Side-chain replacements in a minibinder against a Bacillales helix-turn-helix transcriptional regulator

Target sequence: MPLSVPIWNEGRVGSVLRLLLMMEFGTLINACRTRAGFSQEKLAEMLNRSRSCISKFEKNKKTVDAETFFRVLDLTNSKDILFSIASGVDFVTIAQQILQVTGVGG

Starting binder, 66 residues: SQEARDERRLARYERILEAVIEGFRNGPSGDWERYFIDFVNAFRAFKRTLKRILRAKGLAHLIEPQ

Backbone model:
């Protein structure tokens, strides 16, 4: 019998999982653009998009395609940010723990 | 069932993410953009599937703002 089911929920592991699950690419686009000092109009010009399109991406009202997202991170010198976030998360352990906690269907 | 499919999907996406992250650590062989695109697509799929599993199991509090 399992001794404890929510092994990582009771510490900072749960906080990291929550941050990962809540992270939206639009929010990251806004942060990277703002930190780089670009207006939405400037970023739109660099991407050959309308300002409205950038606004919708940042508000998560429109899903950004992966190629455009790559361009944003490149233009804002932020390409390693996504890898740094992902490297801080043990996807294997998280997936195993989630499947074990919920693995008995029914 | 949808739950069984989602659990298989989660395991597959996890394996893809591990492979892409390992590629980053070893230095992509000049295909950095393709690695990034694969990561973005796999990460979105992993997150979507994980959220669906958590909701189905009554663990939605793990995906809500604090």
């Amino acid at each position: 019998m399992p001794l404890s089911v929510p092994i990582w929920n009771e510490g900072r592991v749960g906080s990291v999982l929550r941050l990962l699950l809540m992270m939206e690419f639009g929010t990251l686009i806004n942060a990277c653009r703002t930190r780089a000092g670009f207006s939405q109009e400037k970023l739109a010009e660099m991407l050959n998009r309308s300002r409205s399109c950038i606004s919708k991406f940042e508000k998560n009202k429109k899903t950004v395609d992966a190629e455009t997202f790559f361009r944003v991170l490149d233009l804002t010198n932020s390409k390693d940010i996504l890898f740094s976030i992902a490297s801080g998360v043990d996807f294997v352990t998280i997936a195993q723990q989630i499947l074990q906690v919920t693995g008995v269907g029914g | 069932s949808q739950e069984a499919r989602d659990e298989r999907r989660l395991a597959r996406y996890e394996r893809i993410l591990e492979a892409v992250i390992e590629g980053f650590r070893n230095g992509p062989s000049g295909d950095w953009e393709r690695y990034f695109i694969d990561f973005v697509n796999a990460f979105r799929a992993f997150k979507r599937t994980l959220k669906r599993i958590l909701r189905a199991k009554g663990l939605a509090h793990l995906i809500e703002p604090q």

The site is mostly helical and nonpolar, spanning target Trp8 to Phe25, Thr63 to Leu73, and Lys79 to Gly105. The binder meets it with two helices and a tail. All structures and binding outcomes here are computed predictions, not measurements. Each candidate is made from the template, the best design so far, and compared with it.

The binder with V40M is a far weaker predicted hit than the template. Binder Val40, on helix 2, sits among target Phe25, Ala66 and Phe69, and methionine yields no reliable pose. The longer chain probably overfills this space.

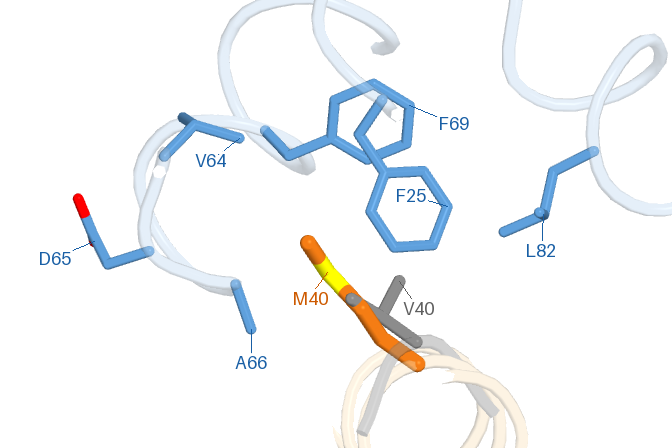
V40M, with the old side chain gray, the new one orange, and target residues including Phe25, Ala66 and Phe69 blue. Throughout, dashed lines are the polar contacts of just the one model drawn; the text counts only contacts that most of the models share.

I'd call K51Y/H61E a heavy loser for predicted binding. Binder Lys51 touches target Leu21, hydrogen-bonds to its backbone and forms a salt bridge with target Glu24, while binder His61 grazes target Arg18. Tyrosine cannot keep that bridge, but with no trustworthy pose the cause stays open.

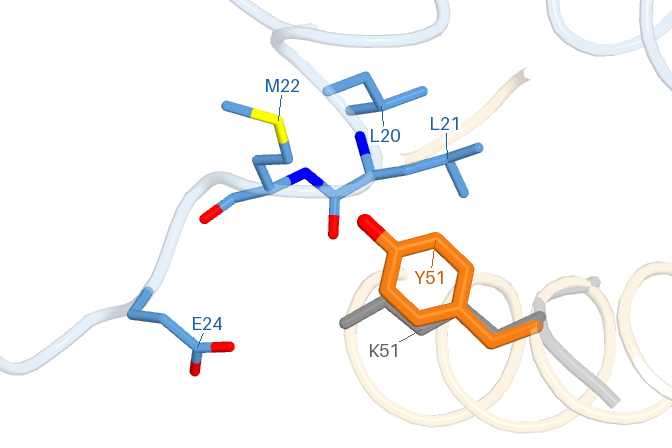
K51Y laid onto the template's pose, near target Leu21 and Glu24.

Under I21D/K47I/I63F, modelled binding is far worse, and the binder's placement is uncertain. In the template, Ile21 lies against target Ala86 and Phe91, Lys47 hydrogen-bonds to the target Met23 backbone, and Ile63 touches target Leu21. A charge on a nonpolar patch, a lost hydrogen bond or added bulk could each contribute.

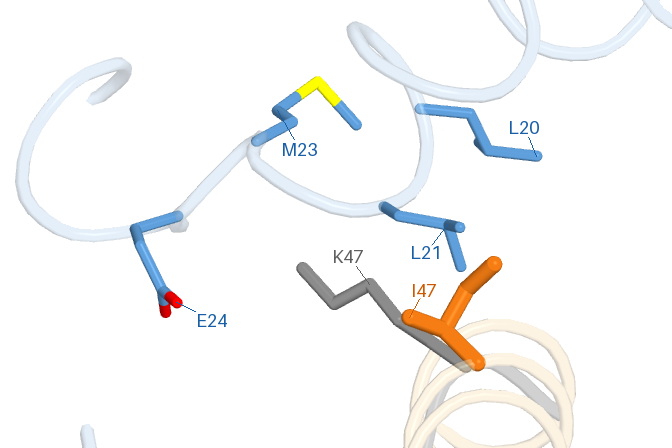
K47I laid onto the template's pose, near target Leu21, Met23 and Glu24.

If L10Y is applied, binding is expected to go down sharply. Binder Leu10, on helix 1, rests on target Ala95. Tyrosine gives no dependable complex, perhaps because its rigid ring cannot fit between the helices.

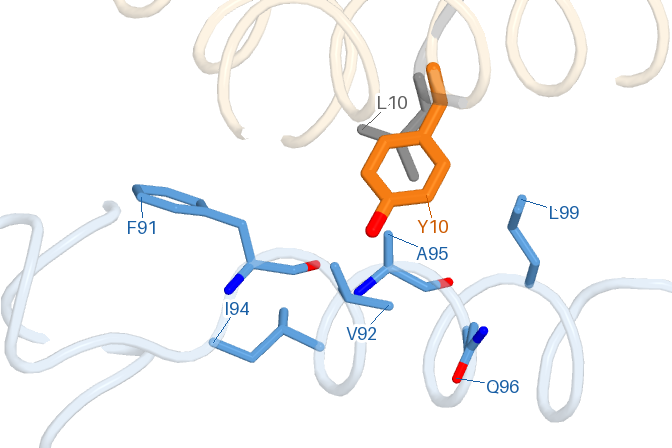
L10Y laid onto the template's pose, near target Ala95 and Leu99.

The binder with E7D/F43L is a much weaker predicted hit. Binder Glu7 touches target Leu99, and binder Phe43 nestles among target Leu20, Met23, Phe25 and Phe91. Both replacements shorten the side chain and may loosen packing, though no reliable pose shows this.

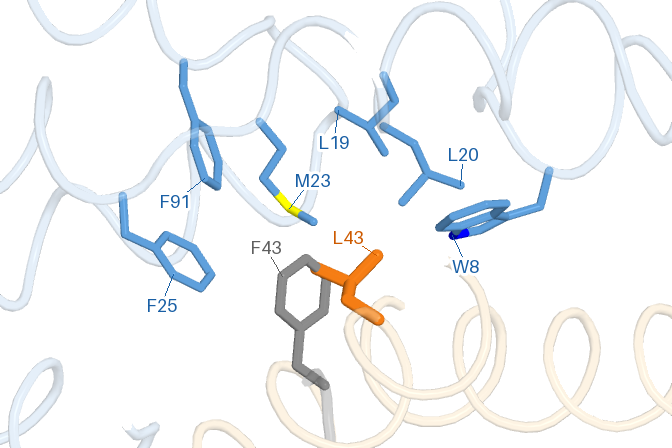
F43L among target Leu20, Met23, Phe25 and Phe91.

I'd call Q2E/F24M neutral for predicted binding. Binder position 2 makes no lasting contact either way. On helix 1, Met24 meets target Phe83 as the ring did, and binder Arg25 joins it, so a flexible nonpolar chain seems sufficient. The template stays.

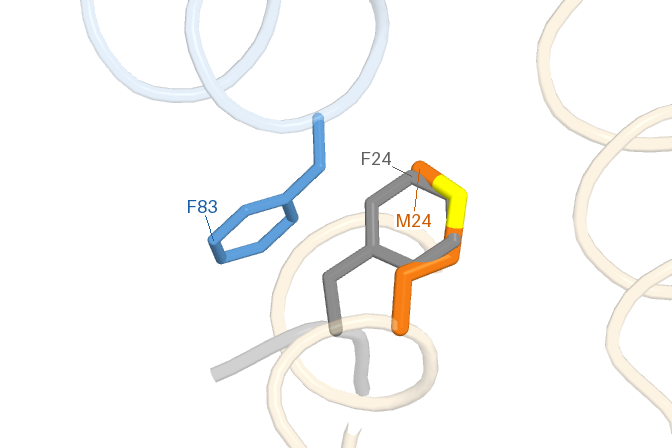
F24M beside target Phe83.

Under E18Q/Q66L, computed binding is far worse. Binder Glu18 lies against target Val92, and the binder's terminal Gln66 only brushes target Arg18. These modest contacts do not explain the drop, and the candidate cannot be placed with confidence.

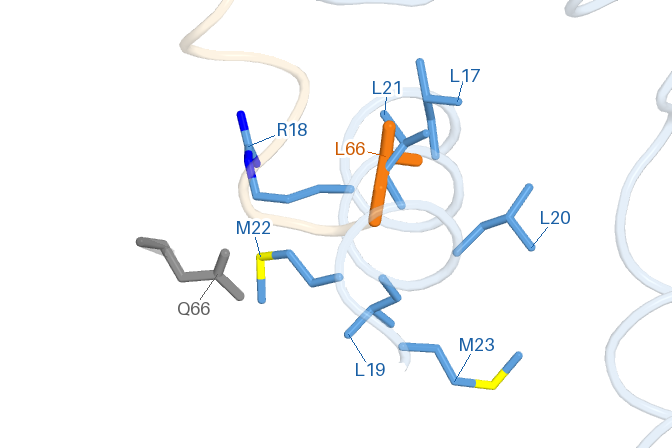
Q66L laid onto the template's pose, near target Arg18 and Met22.

If I37H is applied, binding is predicted to fall steeply. Binder Ile37, on helix 2, covers target Ala66 and Glu67. Histidine leaves the pose unresolved; its polar ring is probably a poor substitute for a branched hydrocarbon here.

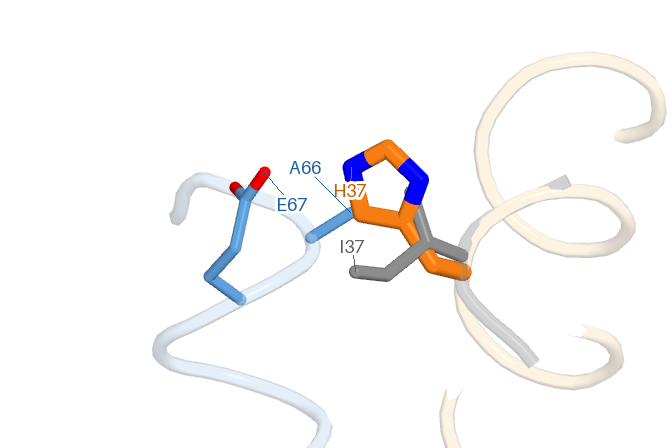
I37H laid onto the template's pose, near target Ala66 and Glu67.

The binder with R44Q is a weaker predicted hit. Binder Arg44 lies along target Phe25 and hydrogen-bonds to the backbone of target Val64. Shorter, uncharged glutamine may not reach that loop, although its placement is too uncertain to tell.

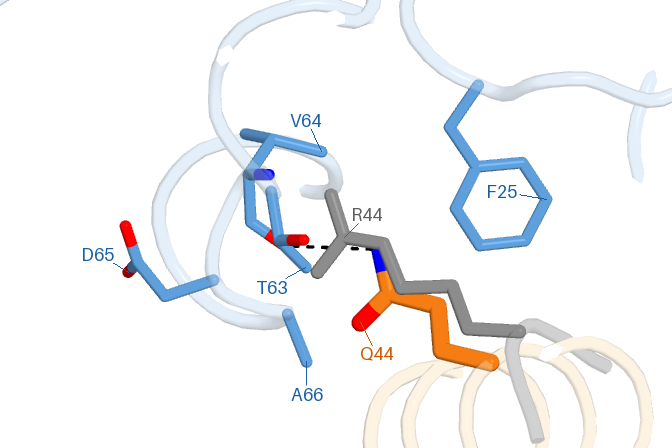
R44Q near target Phe25 and Val64.

I'd call E18V/R44K/F46I a predicted loser by a wide margin. The template's Glu18 touches target Val92, its Arg44 bonds to target Val64, and its Phe46 meets target Phe91. Lysine keeps the charge with less reach, and isoleucine gives up an aromatic face, but without a credible pose the effects cannot be separated.

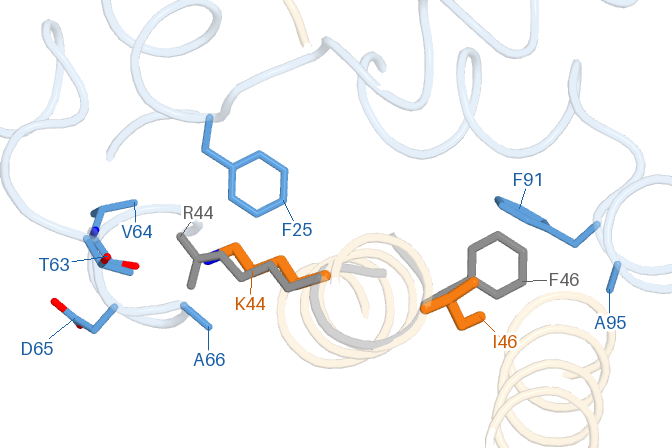
R44K/F46I laid onto the template's pose, near target Phe25, Val64 and Phe91.

Under E14A/E64P, modelled binding is better. Binder Ala14 keeps target Phe91 and Val92, loses Ala95, and removes a charge from that nonpolar surface. In the binder's tail, Glu64 only grazes target Arg18 and Met22, whereas Pro64 settles on target Leu21 and Met22 as binder Ile63 leaves Leu21. Either replacement could carry the gain, and both enter the template.

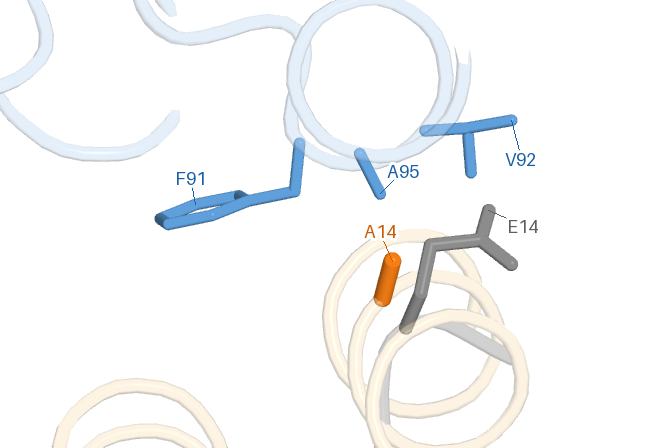
E14A facing target Phe91, Val92 and Ala95.

If K51L is applied, binding is expected to stay flat. In this template binder Lys51, on helix 2, simply leans on target Leu21, without its earlier polar bonds. Leucine makes the same contact, suggesting the charge is dispensable here. It is not carried forward.

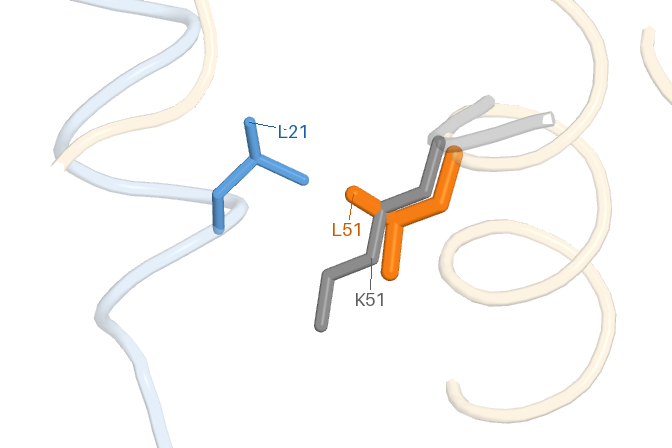
K51L beside target Leu21.

The binder with R44V/I53Q/L62A is a weaker predicted hit. Binder Val44 keeps target Phe25 but loses the hydrogen bond to Val64. Binder Ala62 gives up target Trp8 and Leu17 and only skims Leu21, while binder position 53 remains marginal. New contacts with target Ile98 and Val101 apparently do not make up for these losses.

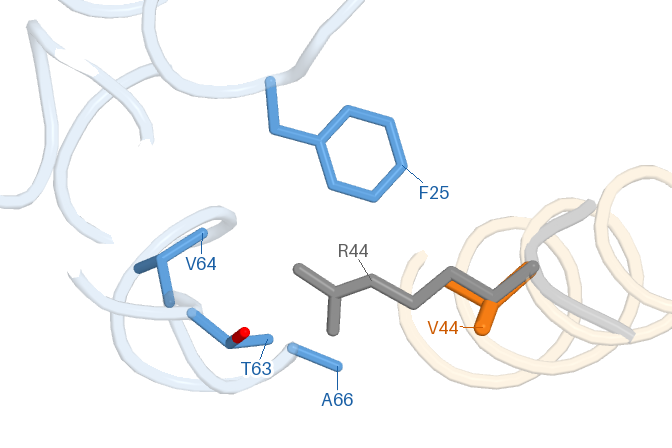
R44V near target Phe25 and Val64.

I'd call F36V a big winner for predicted binding. Binder Phe36, on helix 2, presses on target Phe69, Phe70, Leu73, Leu82 and Phe83; valine keeps the first three. Binder Trp32 now reaches target Leu73 and Asp74, and binder Phe24 reaches target Lys79. The ring was probably too large, and valine may let its neighbours close in. This becomes the template.

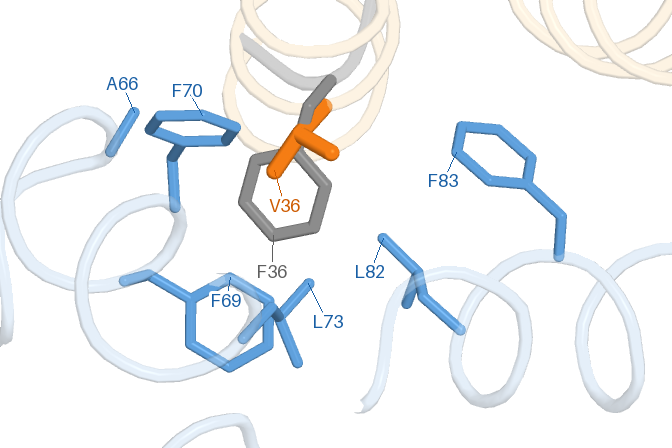
F36V among target Phe69, Phe70, Leu73, Leu82 and Phe83.

Under F43L/K47F, computed binding is worse. Binder Leu43 holds target Phe25 and Phe91 but loses Leu20 and Met23. Binder Phe47 takes over those two, at the cost of lysine's hydrogen bonds to the target Leu21 and Met23 backbones and its salt bridge with target Glu24. Nonpolar packing seems a poor trade for those bonds, though neither replacement is isolated.

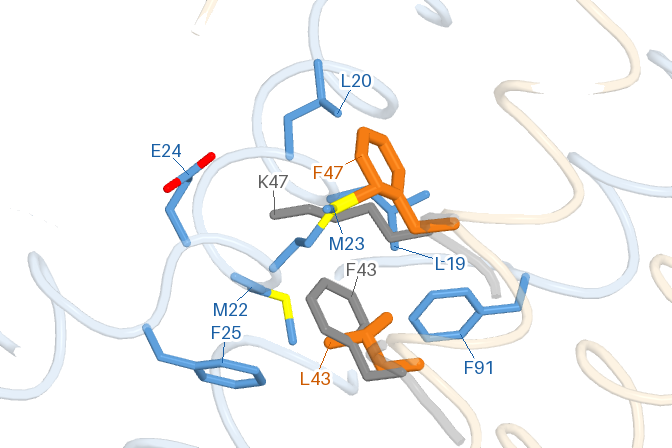
F43L/K47F near target Leu20, Met23, Glu24 and Phe25.

If F24M/K51V is applied, predicted binding stays about level. Binder Met24 keeps target Phe83 and exchanges Lys79 for Leu82, while binder Val51 scarcely reaches target Leu21. Binder Trp32 loses target Phe70, Leu73 and Asp74 with little apparent net cost. The template is unchanged.

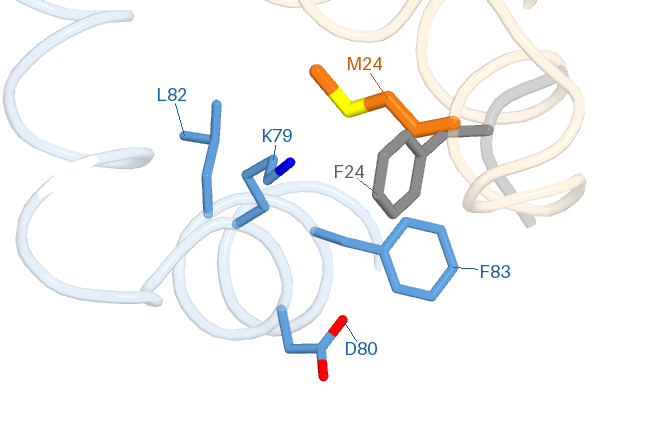
F24M near target Lys79, Leu82 and Phe83.

The binder with I21P/F39Y is a weaker predicted hit. Binder Pro21 keeps target Ala86 but trades Ser87 and Phe91 for Phe83. Binder Tyr39 retains target Leu82 and Ala86 and loses Phe25 and Phe83. Proline may distort helix 1, and tyrosine's hydroxyl may sit poorly among nonpolar neighbours.

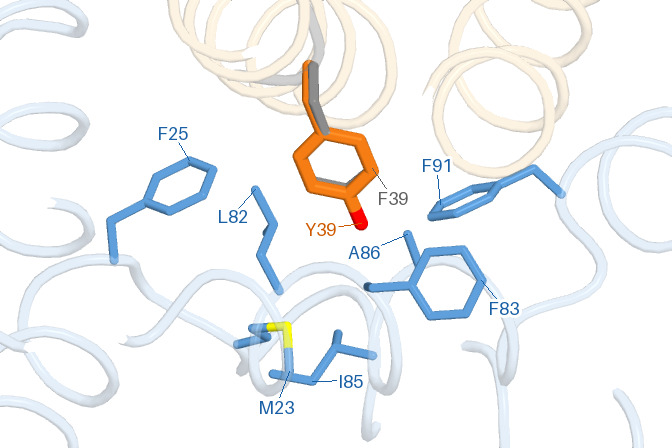
F39Y among target Phe25, Leu82, Phe83 and Ala86.

I'd call E7A/A11L/F24M a winner for predicted binding. Binder Ala11 has no stable contact, whereas Leu11 reaches target Ala95 and Leu99. Binder Ala7 still touches that leucine, now without a charge, and binder Met24 again shifts from target Lys79 to Leu82. F24M appears in two neutral candidates, so the gain plausibly comes from positions 7 and 11, though neither is tested alone. All three enter the template.

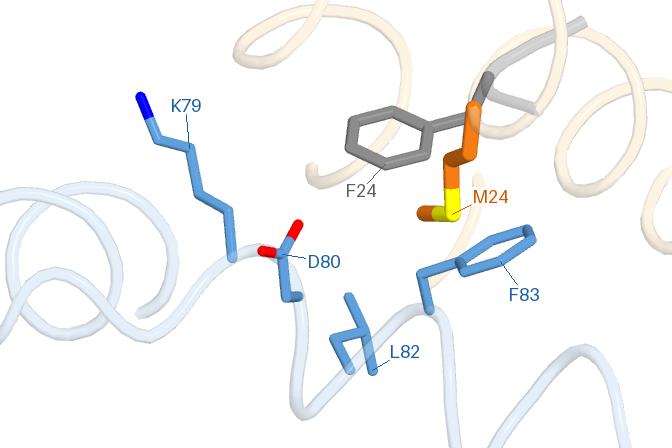
F24M beside target Lys79, Asp80, Leu82 and Phe83.

Under A14V/R25Y/P64Y, modelled binding is worse. Binder Val14 keeps target Phe91 and Val92, and binder Tyr25 keeps target Phe83. Binder Tyr64, however, abandons target Leu21 and Met22 and merely brushes Arg18. Binder Phe46 also loses target Ala95, and binder Leu50 loses target Leu21. A loosened tail is one possible cause, and crowding by valine another.

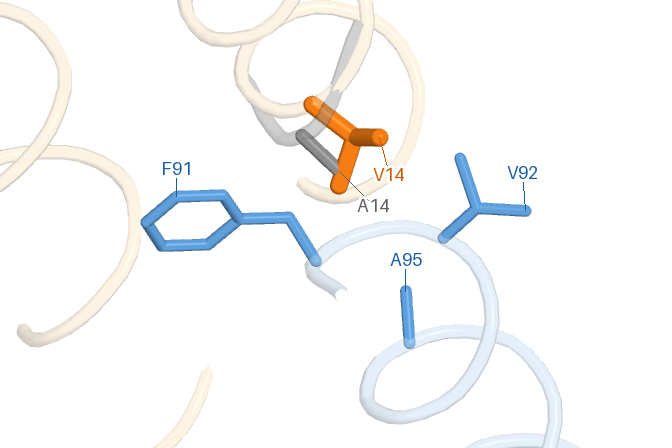
A14V facing target Phe91, Val92 and Ala95.

The best design overall carries E7A/A11L/E14A/F24M/F36V/E64P. It is predicted to bind far better than the start, with a confidently modelled interface.

Final binder: SQEARDARRLLRYARILEAVIEGMRNGPSGDWERYVIDFVNAFRAFKRTLKRILRAKGLAHLIPPQ

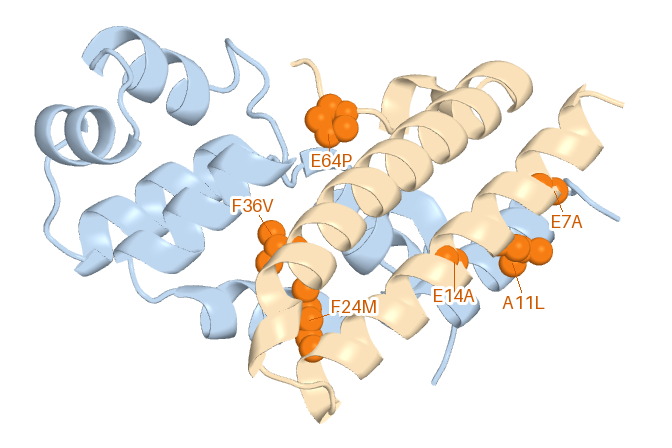
The final complex, with the target pale blue, the binder pale orange, and side chains that differ from the start as orange spheres.

The predictions favor a nonpolar binder face with carefully sized side chains. On helix 2, that means compact valines at 36 and 40 against target Phe69, isoleucine at 37, and phenylalanines at 39, 43 and 46 around target Phe91. Binder Arg44 and Lys47 add long, positive chains that hydrogen-bond to target loop backbones, with Lys47 also pairing with target Glu24.

On helix 1, the models prefer alanines at 7 and 14, leucines at 10 and 11, and isoleucine at 21, along the target stretch from Ala86 to Leu99. In the binder's tail, Leu62 meets target Trp8, and Pro64 meets target Leu21 and Met22. Many of these preferences rest on grouped replacements. Binder position 24 tolerates phenylalanine or methionine, and 51 tolerates lysine, leucine or valine. The predictions argue against extra bulk at 10, 36 or 40, histidine at 37 and shorter chains at 44 and, less directly, against aspartate or proline at 21, leucine at 43 and nonpolar residues at 47.